A tryptophan in a loop of the regulatory protein RecX from Hydrocarboniphaga marked the site chosen for a 65-residue minibinder. Beside it lay a helix bearing leucines, a glycine and several charged side chains. Every structure and binding effect described here was predicted by computation rather than measured.

Target sequence: MRQRNKPPLETPQARDTALRLLGRREHSARELKSKLRARGLESDDADQVVDGLAEQGWQSDDRYAEMLVRSRIGQGHGPLRIEAEMRMAGIDADVIRATLDAAGEDWDAVARRVWQRHFREPATSMAERQKQYRYLMGRGFDGGTIARVLQHDPEDD

Starting binder: MTEEERRALERALRPAERALKGYPEYESIAEFREAIRTGKVDPSPEARRALIRLLVVLERIARSQ

Structure prediction before any mutation:
């Protein structure tokens, strides 16, 4: 058992801690509550602190989701992987859908840039094509998107 | 208010004042903060974080009297 010298958080200290975390970046409600509980706050108290911050507009799952989508597109992730990550963060299904729709991303273009960066050349064998397909699937692109990317010959553009 | 609190307030005020310059419809940090709290404006992420950091300092000072 690891020795900790800090006393458990009290409610005024918990609000202070949550605000400092939000001052660094957006957090989902689930993540913020989890961090407060990890510092010893009782679950009901963590809920009350975070719910109060959400009611006041300082915490927002919507803003967290928007930030996450932008960040993961920049990392070359597809929509299936991004959606799964939002779900794991506790974001409501309606918010997940609205966030992805509002992003309005051309997922074929995203997948093509990822492909160009990692493979650069069309597959010359069935085995290589399956390797490229599996790679893009692992990044979170759906089969239709991947098929269109692997059919498209960049030299015909 | 302690000297440490005054220094923390001065450090937090500068970024909040810079953020306010991007929103000339508001004349004070207090007005800008209230507009954000009530949803009248949706500021940039940087401005929001600057105001949150100022809020942390102000609440600490209020608790210590």
């Amino acid at each position: 058992m690891r020795q900790r010298n800090k006393p458990p958080l009290e409610t005024p200290q918990a609000r202070d801690t949550a605000l400092r975390l939000l001052g660094r970046r957006e957090h989902s409600a689930r993540e913020l509550k989890s961090k407060l509980r990890a510092r010893g706050l009782e679950s009901d108290d963590a809920d009350q602190v975070v719910d109060g911050l959400a009611e006041q507009g300082w915490q927002s799952d919507d803003r967290y989701a928007e930030m996450l989508v932008r960040s993961r597109i920049g990392q070359g992730h597809g929509p299936l992987r991004i959606e799964a990550e939002m779900r794991m963060a506790g974001i409501d299904a309606d918010v997940i859908r609205a966030t992805l729709d509002a992003a309005g991303e051309d997922w074929d273009a995203v997948a093509r840039r990822v492909w160009q960066r990692h493979f650069r050349e069309p597959a010359t064998s069935m085995a290589e094509r399956q390797k490229q397909y599996r790679y893009l699937m692992g990044r979170g692109f759906d089969g239709g998107t991947i098929a269109r990317v692997l059919q498209h010959d960049p030299e015909d553009d | 208010m302690t000297e440490e609190e005054r220094r923390a307030l001065e450090r937090a005020l500068r970024p909040a004042e810079r953020a306010l310059k991007g929103y000339p419809e508001y004349e004070s940090i207090a007005e800008f903060r209230e507009a954000i709290r009530t949803g009248k404006v949706d500021p940039s992420p940087e401005a929001r974080r600057a105001l949150i950091r100022l809020l942390v300092v102000l609440e600490r000072i209020a608790r210590s009297q």

In the starting model, binder Ile36, Ile52, Leu55 and Val56 covered the nonpolar patch around target Trp58 and Leu19. Farther along the binder's third helix, Glu59 paired with target Arg15, while Arg60 and Arg63 paired with target Asp16. Both chains had an arginine at position 63. All mutations were made in the binder, each candidate being built on the best design so far.

Arg48→Asp and Leu55→Val were checked in silico and looked like a downgrade, so the starting design stayed. Both original residues, in helix 3, had rested on target Trp58, with Leu55 also reaching target Leu19. The candidate could not be placed reliably. Aspartate might have suited nearby target Arg63, but the shorter side chains probably covered less of the tryptophan.

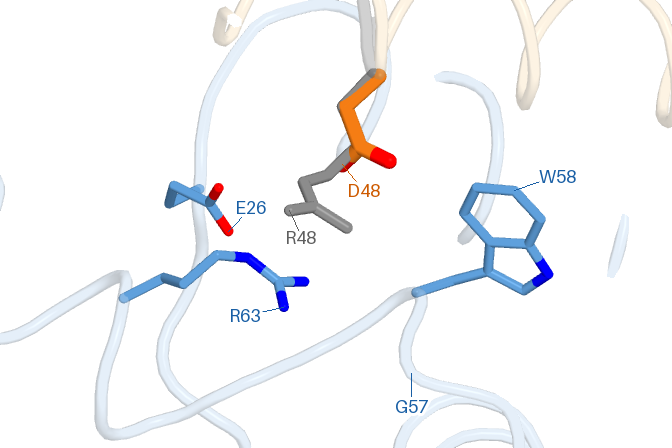
Arg48→Asp is overlaid on the earlier pose near target Glu26, Trp58 and Arg63, with the old side chain gray, the new one orange and target residues blue. In every panel, a dashed line is a polar contact in that particular model; the text counts only contacts that most of the models share.

With Glu5→Gln and Arg37→Gln, the predicted grip tightened greatly, and both were carried forward. Position 5, in helix 1, made no lasting contact in either form. In helix 2, Arg37 had only grazed target Gln56, whereas Gln37 settled against target Gln56 and Trp58. A shorter, neutral amide plausibly fitted this loop better, although the mutation was not tested alone.

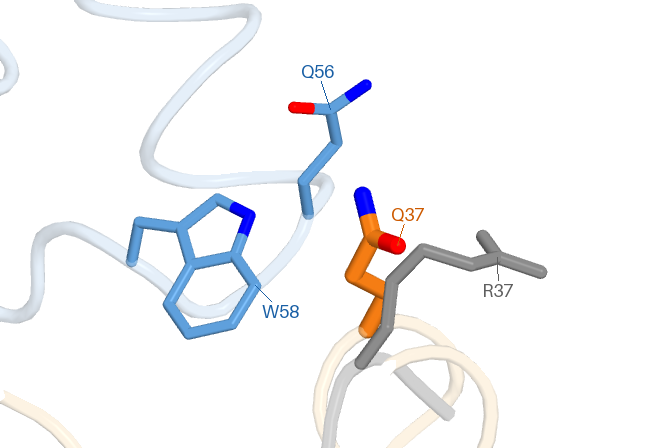
Arg37→Gln is shown beside target Gln56 and Trp58.

Arg49→Glu and Arg63→Gln gave what was expected to be a far poorer binder than the best design so far. In helix 3, Arg49 had lain against target Gly23 and Arg24, and binder Arg63 had formed a salt bridge with target Asp16. No dependable pose emerged, perhaps partly because glutamine offered that aspartate no opposite charge.

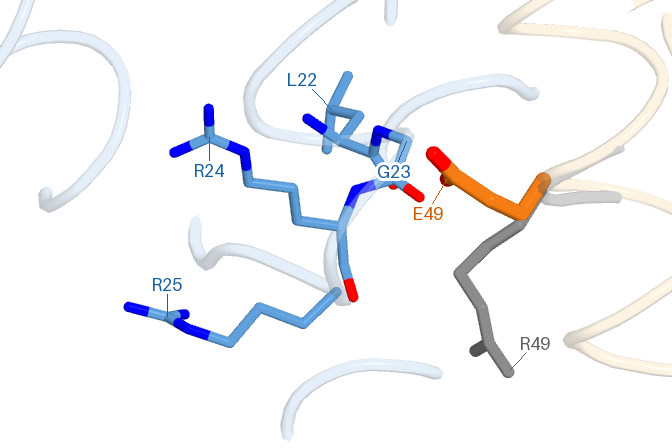
Arg49→Glu is overlaid on the earlier pose near target Gly23 and Arg24.

Glu25→Arg and Gln37→Arg were predicted to render the binder much less potent. Glu25 sat in a loop without a steady partner, while Gln37 had touched target Gln56 and Trp58. The new contacts were uncertain, but the loss on restoring arginine supported the inference that glutamine fitted better there.

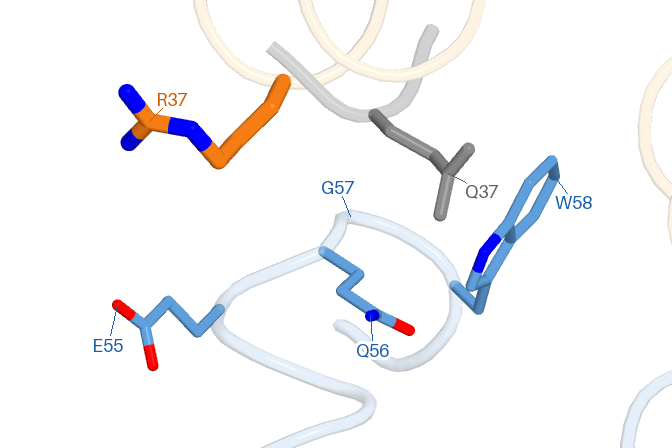
Gln37→Arg is overlaid on the earlier pose beside target Gln56 and Trp58.

Modelled together, Gln37→Asn, Arg48→His and Leu55→Phe looked like a large downgrade. All three original residues had bordered target Trp58, and Arg48 had also hydrogen-bonded to the backbone of target Gly57. The candidate found no convincing placement. A shorter amide and rigid rings may have followed the tryptophan's outline less well.

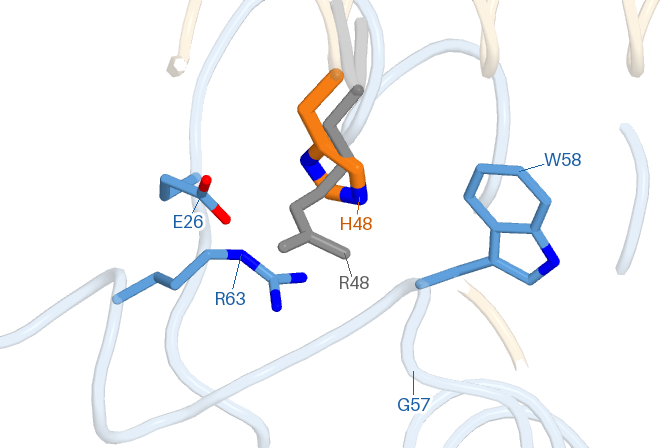
Arg48→His is shown with target Gly57, Trp58 and Arg63.

The computed grip of the Val56→Arg, Glu59→Lys candidate loosened sharply. Val56 had leaned on target Leu19 and Arg20, and Glu59 had bridged to target Arg15. Both mutations brought positive charge toward target arginines, so repulsion was a reasonable explanation, though no reliable structure confirmed it.

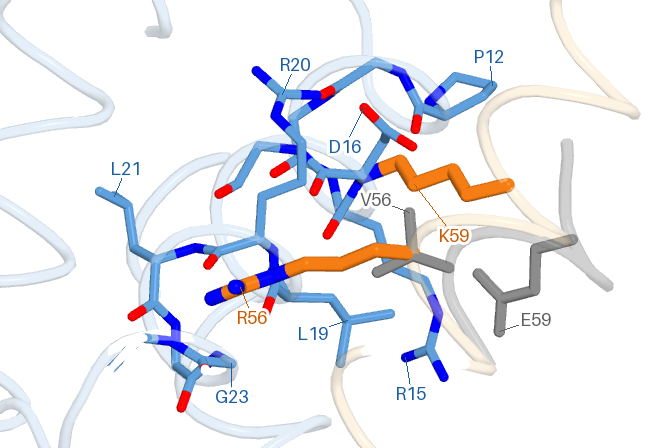
Val56→Arg and Glu59→Lys are overlaid on the earlier pose near target Arg15, Leu19 and Arg20.

Asp42→Asn, Ile52→Val, Arg60→Gln and Arg63→Lys made a far poorer binder by prediction. Loop residue Asp42 had no regular partner, but Ile52 had nestled among target Leu19, Leu22, Gly23 and Trp58, and both arginines had paired with target Asp16. The pose became uncertain. Trimming the nonpolar centre and disturbing the charge pairs could each have contributed.

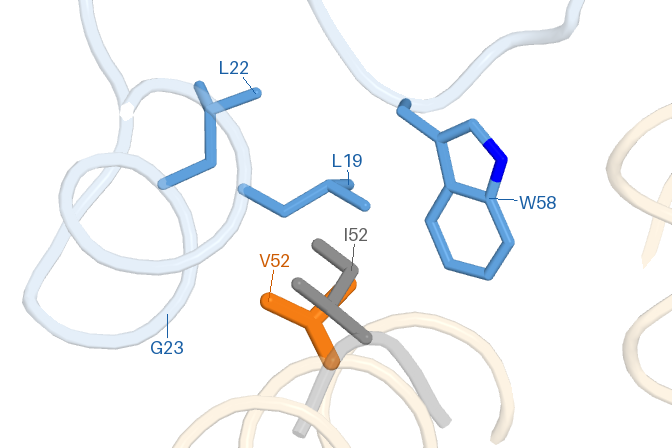
Ile52→Val is shown among target Leu19, Leu22, Gly23 and Trp58.

Gln37→Met, Glu59→Trp and Arg63→His were expected to leave the binder far less potent. The original residues had met target Gln56 and Trp58 at one end of the site and target Arg15 and Asp16 at the other. No trustworthy complex resulted, possibly because tryptophan and a mostly neutral histidine could not replace the salt bridges.

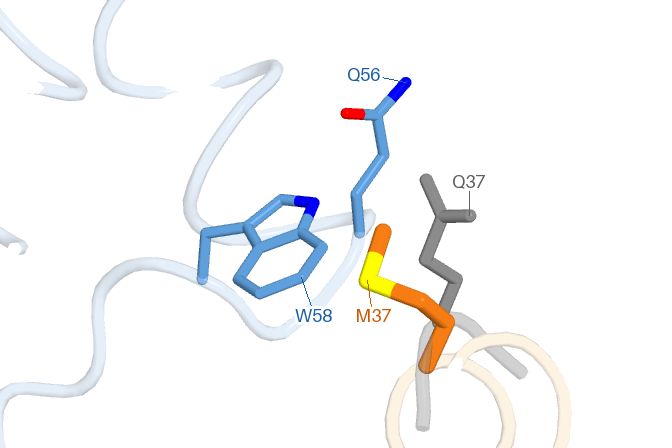
Gln37→Met is shown beside target Gln56 and Trp58.

In silico, Arg49→Met with Ile52→Phe appeared to be a severe downgrade. Both original side chains had touched target Gly23, whose lack of a side chain allowed a close approach. Phenylalanine may have been too bulky there, although the candidate could not be positioned well enough to tell.

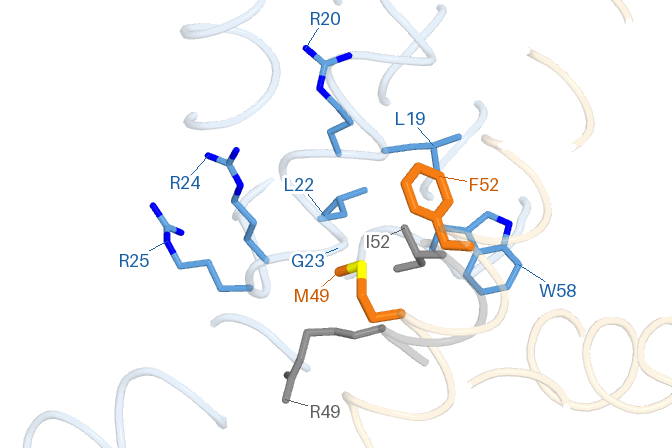
Ile52→Phe and Arg49→Met are overlaid on the earlier pose near target Leu19, Gly23 and Trp58.

With Gln37→Glu, Leu55→Met, Val56→Ala and Glu59→Arg, the modelled grip loosened. Glu37 kept its neighbours and added a hydrogen bond to target Trp58, Met55 preserved the leucine's contacts, and Ala56 retained target Leu19 but lost target Arg20. Arg59 bonded to the backbone of target Pro12 and paired with target Asp16, yet sat near the like charge of target Arg15. Meanwhile, binder Arg63 gained contact with target Gln13, and Arg60 lost its bridge to target Asp16. The new interactions apparently did not repay those given up.

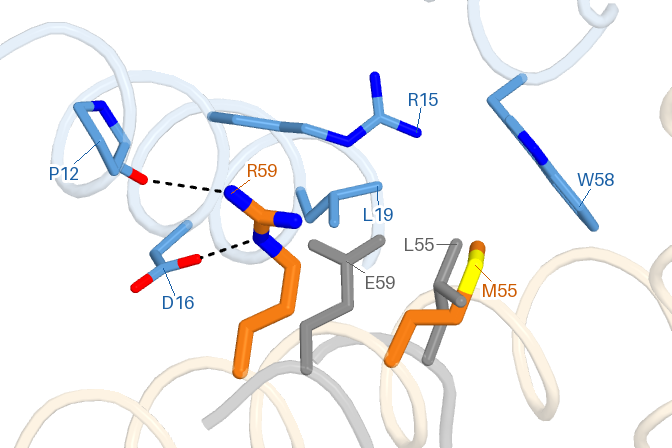
Glu59→Arg and Leu55→Met are shown with target Pro12, Arg15, Asp16, Leu19 and Trp58.

Arg49→Ser and Arg53→His yielded a binder predicted to be much poorer than the best design so far. These helix 3 arginines had both rested on target Gly23, with Arg53 hydrogen-bonding to its backbone. The candidate had no clear pose, and its shorter side chains may have lacked the necessary reach.

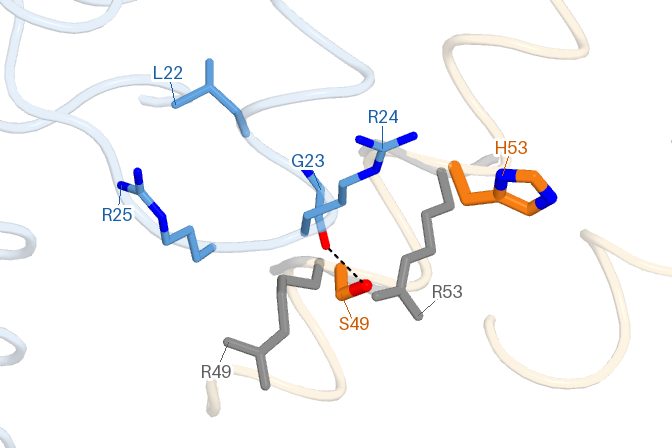
Arg49→Ser and Arg53→His are shown near target Gly23 and Arg24.

Arg33→Ile, Asp42→Glu and Pro45→Ala were computed to make the binder more potent, and all three were kept. In helix 2, Ile33 only brushed target Trp58, where arginine had packed, and position 45 remained without a steady contact. Glu42, one carbon longer than aspartate, gained a salt bridge to target Arg63, and binder Arg48 gained one to target Glu26. These pairs probably outweighed the packing lost at position 33, between Leu55 and target Leu19, and between Arg60 and target Asp16.

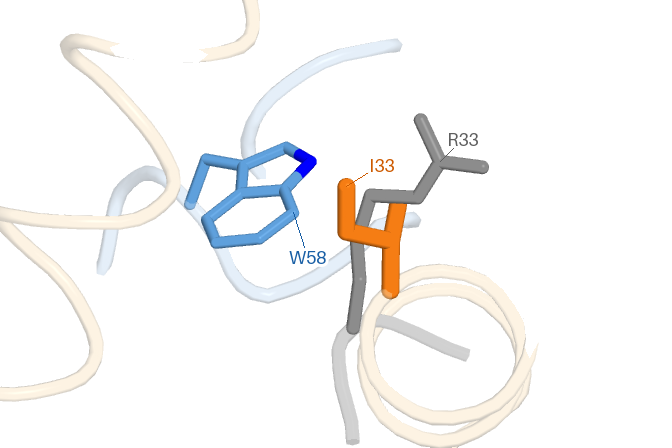
Arg33→Ile is shown beside target Trp58.

Checked computationally, Ile36→Phe, Glu42→Lys, Arg48→Tyr and Arg63→Leu looked like a major downgrade. Ile36 and Arg48 had flanked target Trp58, and binder residues 42, 48 and 63 had paired with target Arg63, Glu26 and Asp16, respectively. No reliable arrangement was found. Lost charge pairs, crowding by the new rings, or both could have been responsible.

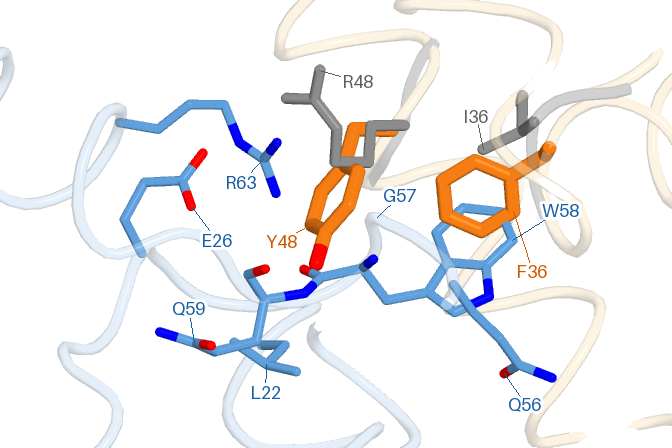
Arg48→Tyr and Ile36→Phe are overlaid on the earlier pose near target Glu26, Trp58 and Arg63.

The predicted grip of the Gln37→Thr, Arg53→Leu, Leu55→Ser and Arg63→Lys candidate slackened greatly. The original residues had engaged target Gln56, Trp58, Gly23, Pro12 and Asp16. The binder now lay elsewhere, with Thr37 on target Arg134, Leu53 on target Ala84 and Met88, and Ser55 and Lys63 lacking steady partners. The move suggested that too little remained to hold it at the original site.

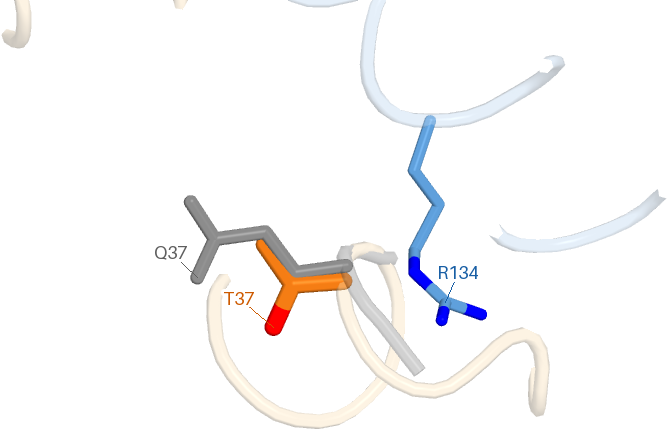
Gln37→Thr is shown near target Arg134, with the old binder laid onto the new pose.

Glu42→Met, Leu51→Glu, Leu55→Val and Arg63→Asp produced a far poorer binder in the model. Leu51 and Leu55, in helix 3, had covered target Trp58, while Glu42 and binder Arg63 had made salt bridges. The placement was unresolved, but carboxylates facing the tryptophan and target Asp16 would plausibly have been unfavourable, the first through burial and the second through repulsion.

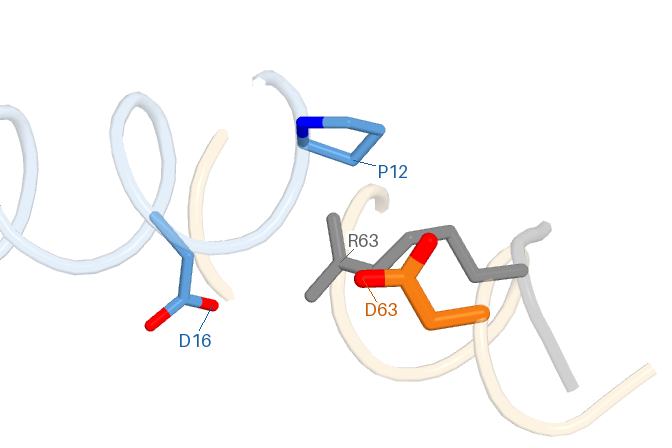
Binder Arg63→Asp is overlaid on the earlier pose near target Pro12 and Asp16.

Glu3→Pro, Glu17→Leu, Glu25→Arg and Leu51→Met were predicted to render the binder more potent, and all were retained. The first three positions, in helix 1 and a loop, had no stable target contact before or after. Met51 lay on target Trp58 as leucine had, and binder Ile33 now packed there too. Flexible methionine may have let its neighbours settle, but the contacts did not establish which mutation helped.

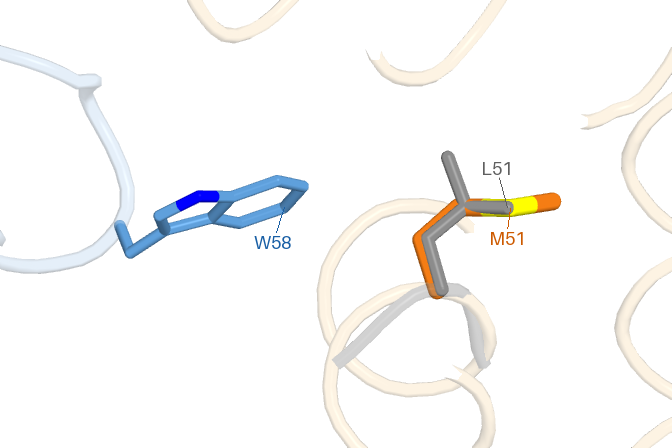
Leu51→Met is shown beside target Trp58.

This last candidate was the best overall, with a confidently modelled interface and far better predicted binding than the start. It carried Glu3→Pro, Glu5→Gln, Glu17→Leu, Glu25→Arg, Arg33→Ile, Arg37→Gln, Asp42→Glu, Pro45→Ala and Leu51→Met.

Final binder: MTPEQRRALERALRPALRALKGYPRYESIAEFIEAIQTGKVEPSAEARRAMIRLLVVLERIARSQ

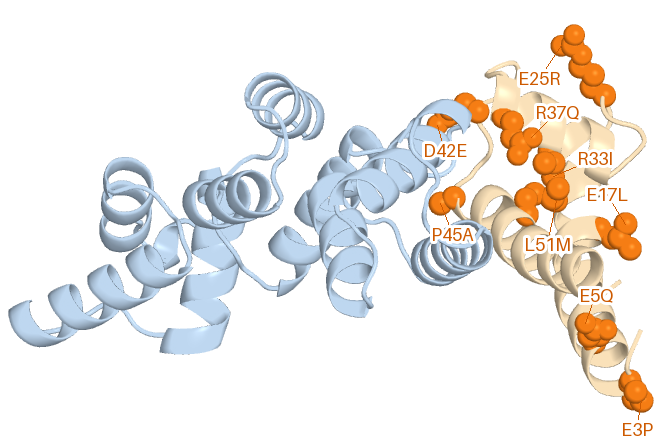
The final complex is shown with the target pale blue, the binder pale orange and side chains that differ from the start as orange spheres.

The predictions favoured a binder that surrounded target Trp58 with nonaromatic, nonpolar side chains at positions 33, 36, 51, 52 and 55, edged by glutamine at 37, while Ile52 and Val56 covered target Leu19. Around this centre they favoured long side chains of complementary charge: Glu42 for target Arg63, Arg48 for target Glu26, Glu59 for target Arg15, and Arg60 and Arg63 for target Asp16. Binder Arg49 and Arg53 completed the interface over target Gly23. Because the mutations came in groups, the warnings applied to patterns more than to single residues. The changes to avoid were aromatic bulk, shortening or charge in the nonpolar centre, and removal or reversal of the charges paired around it.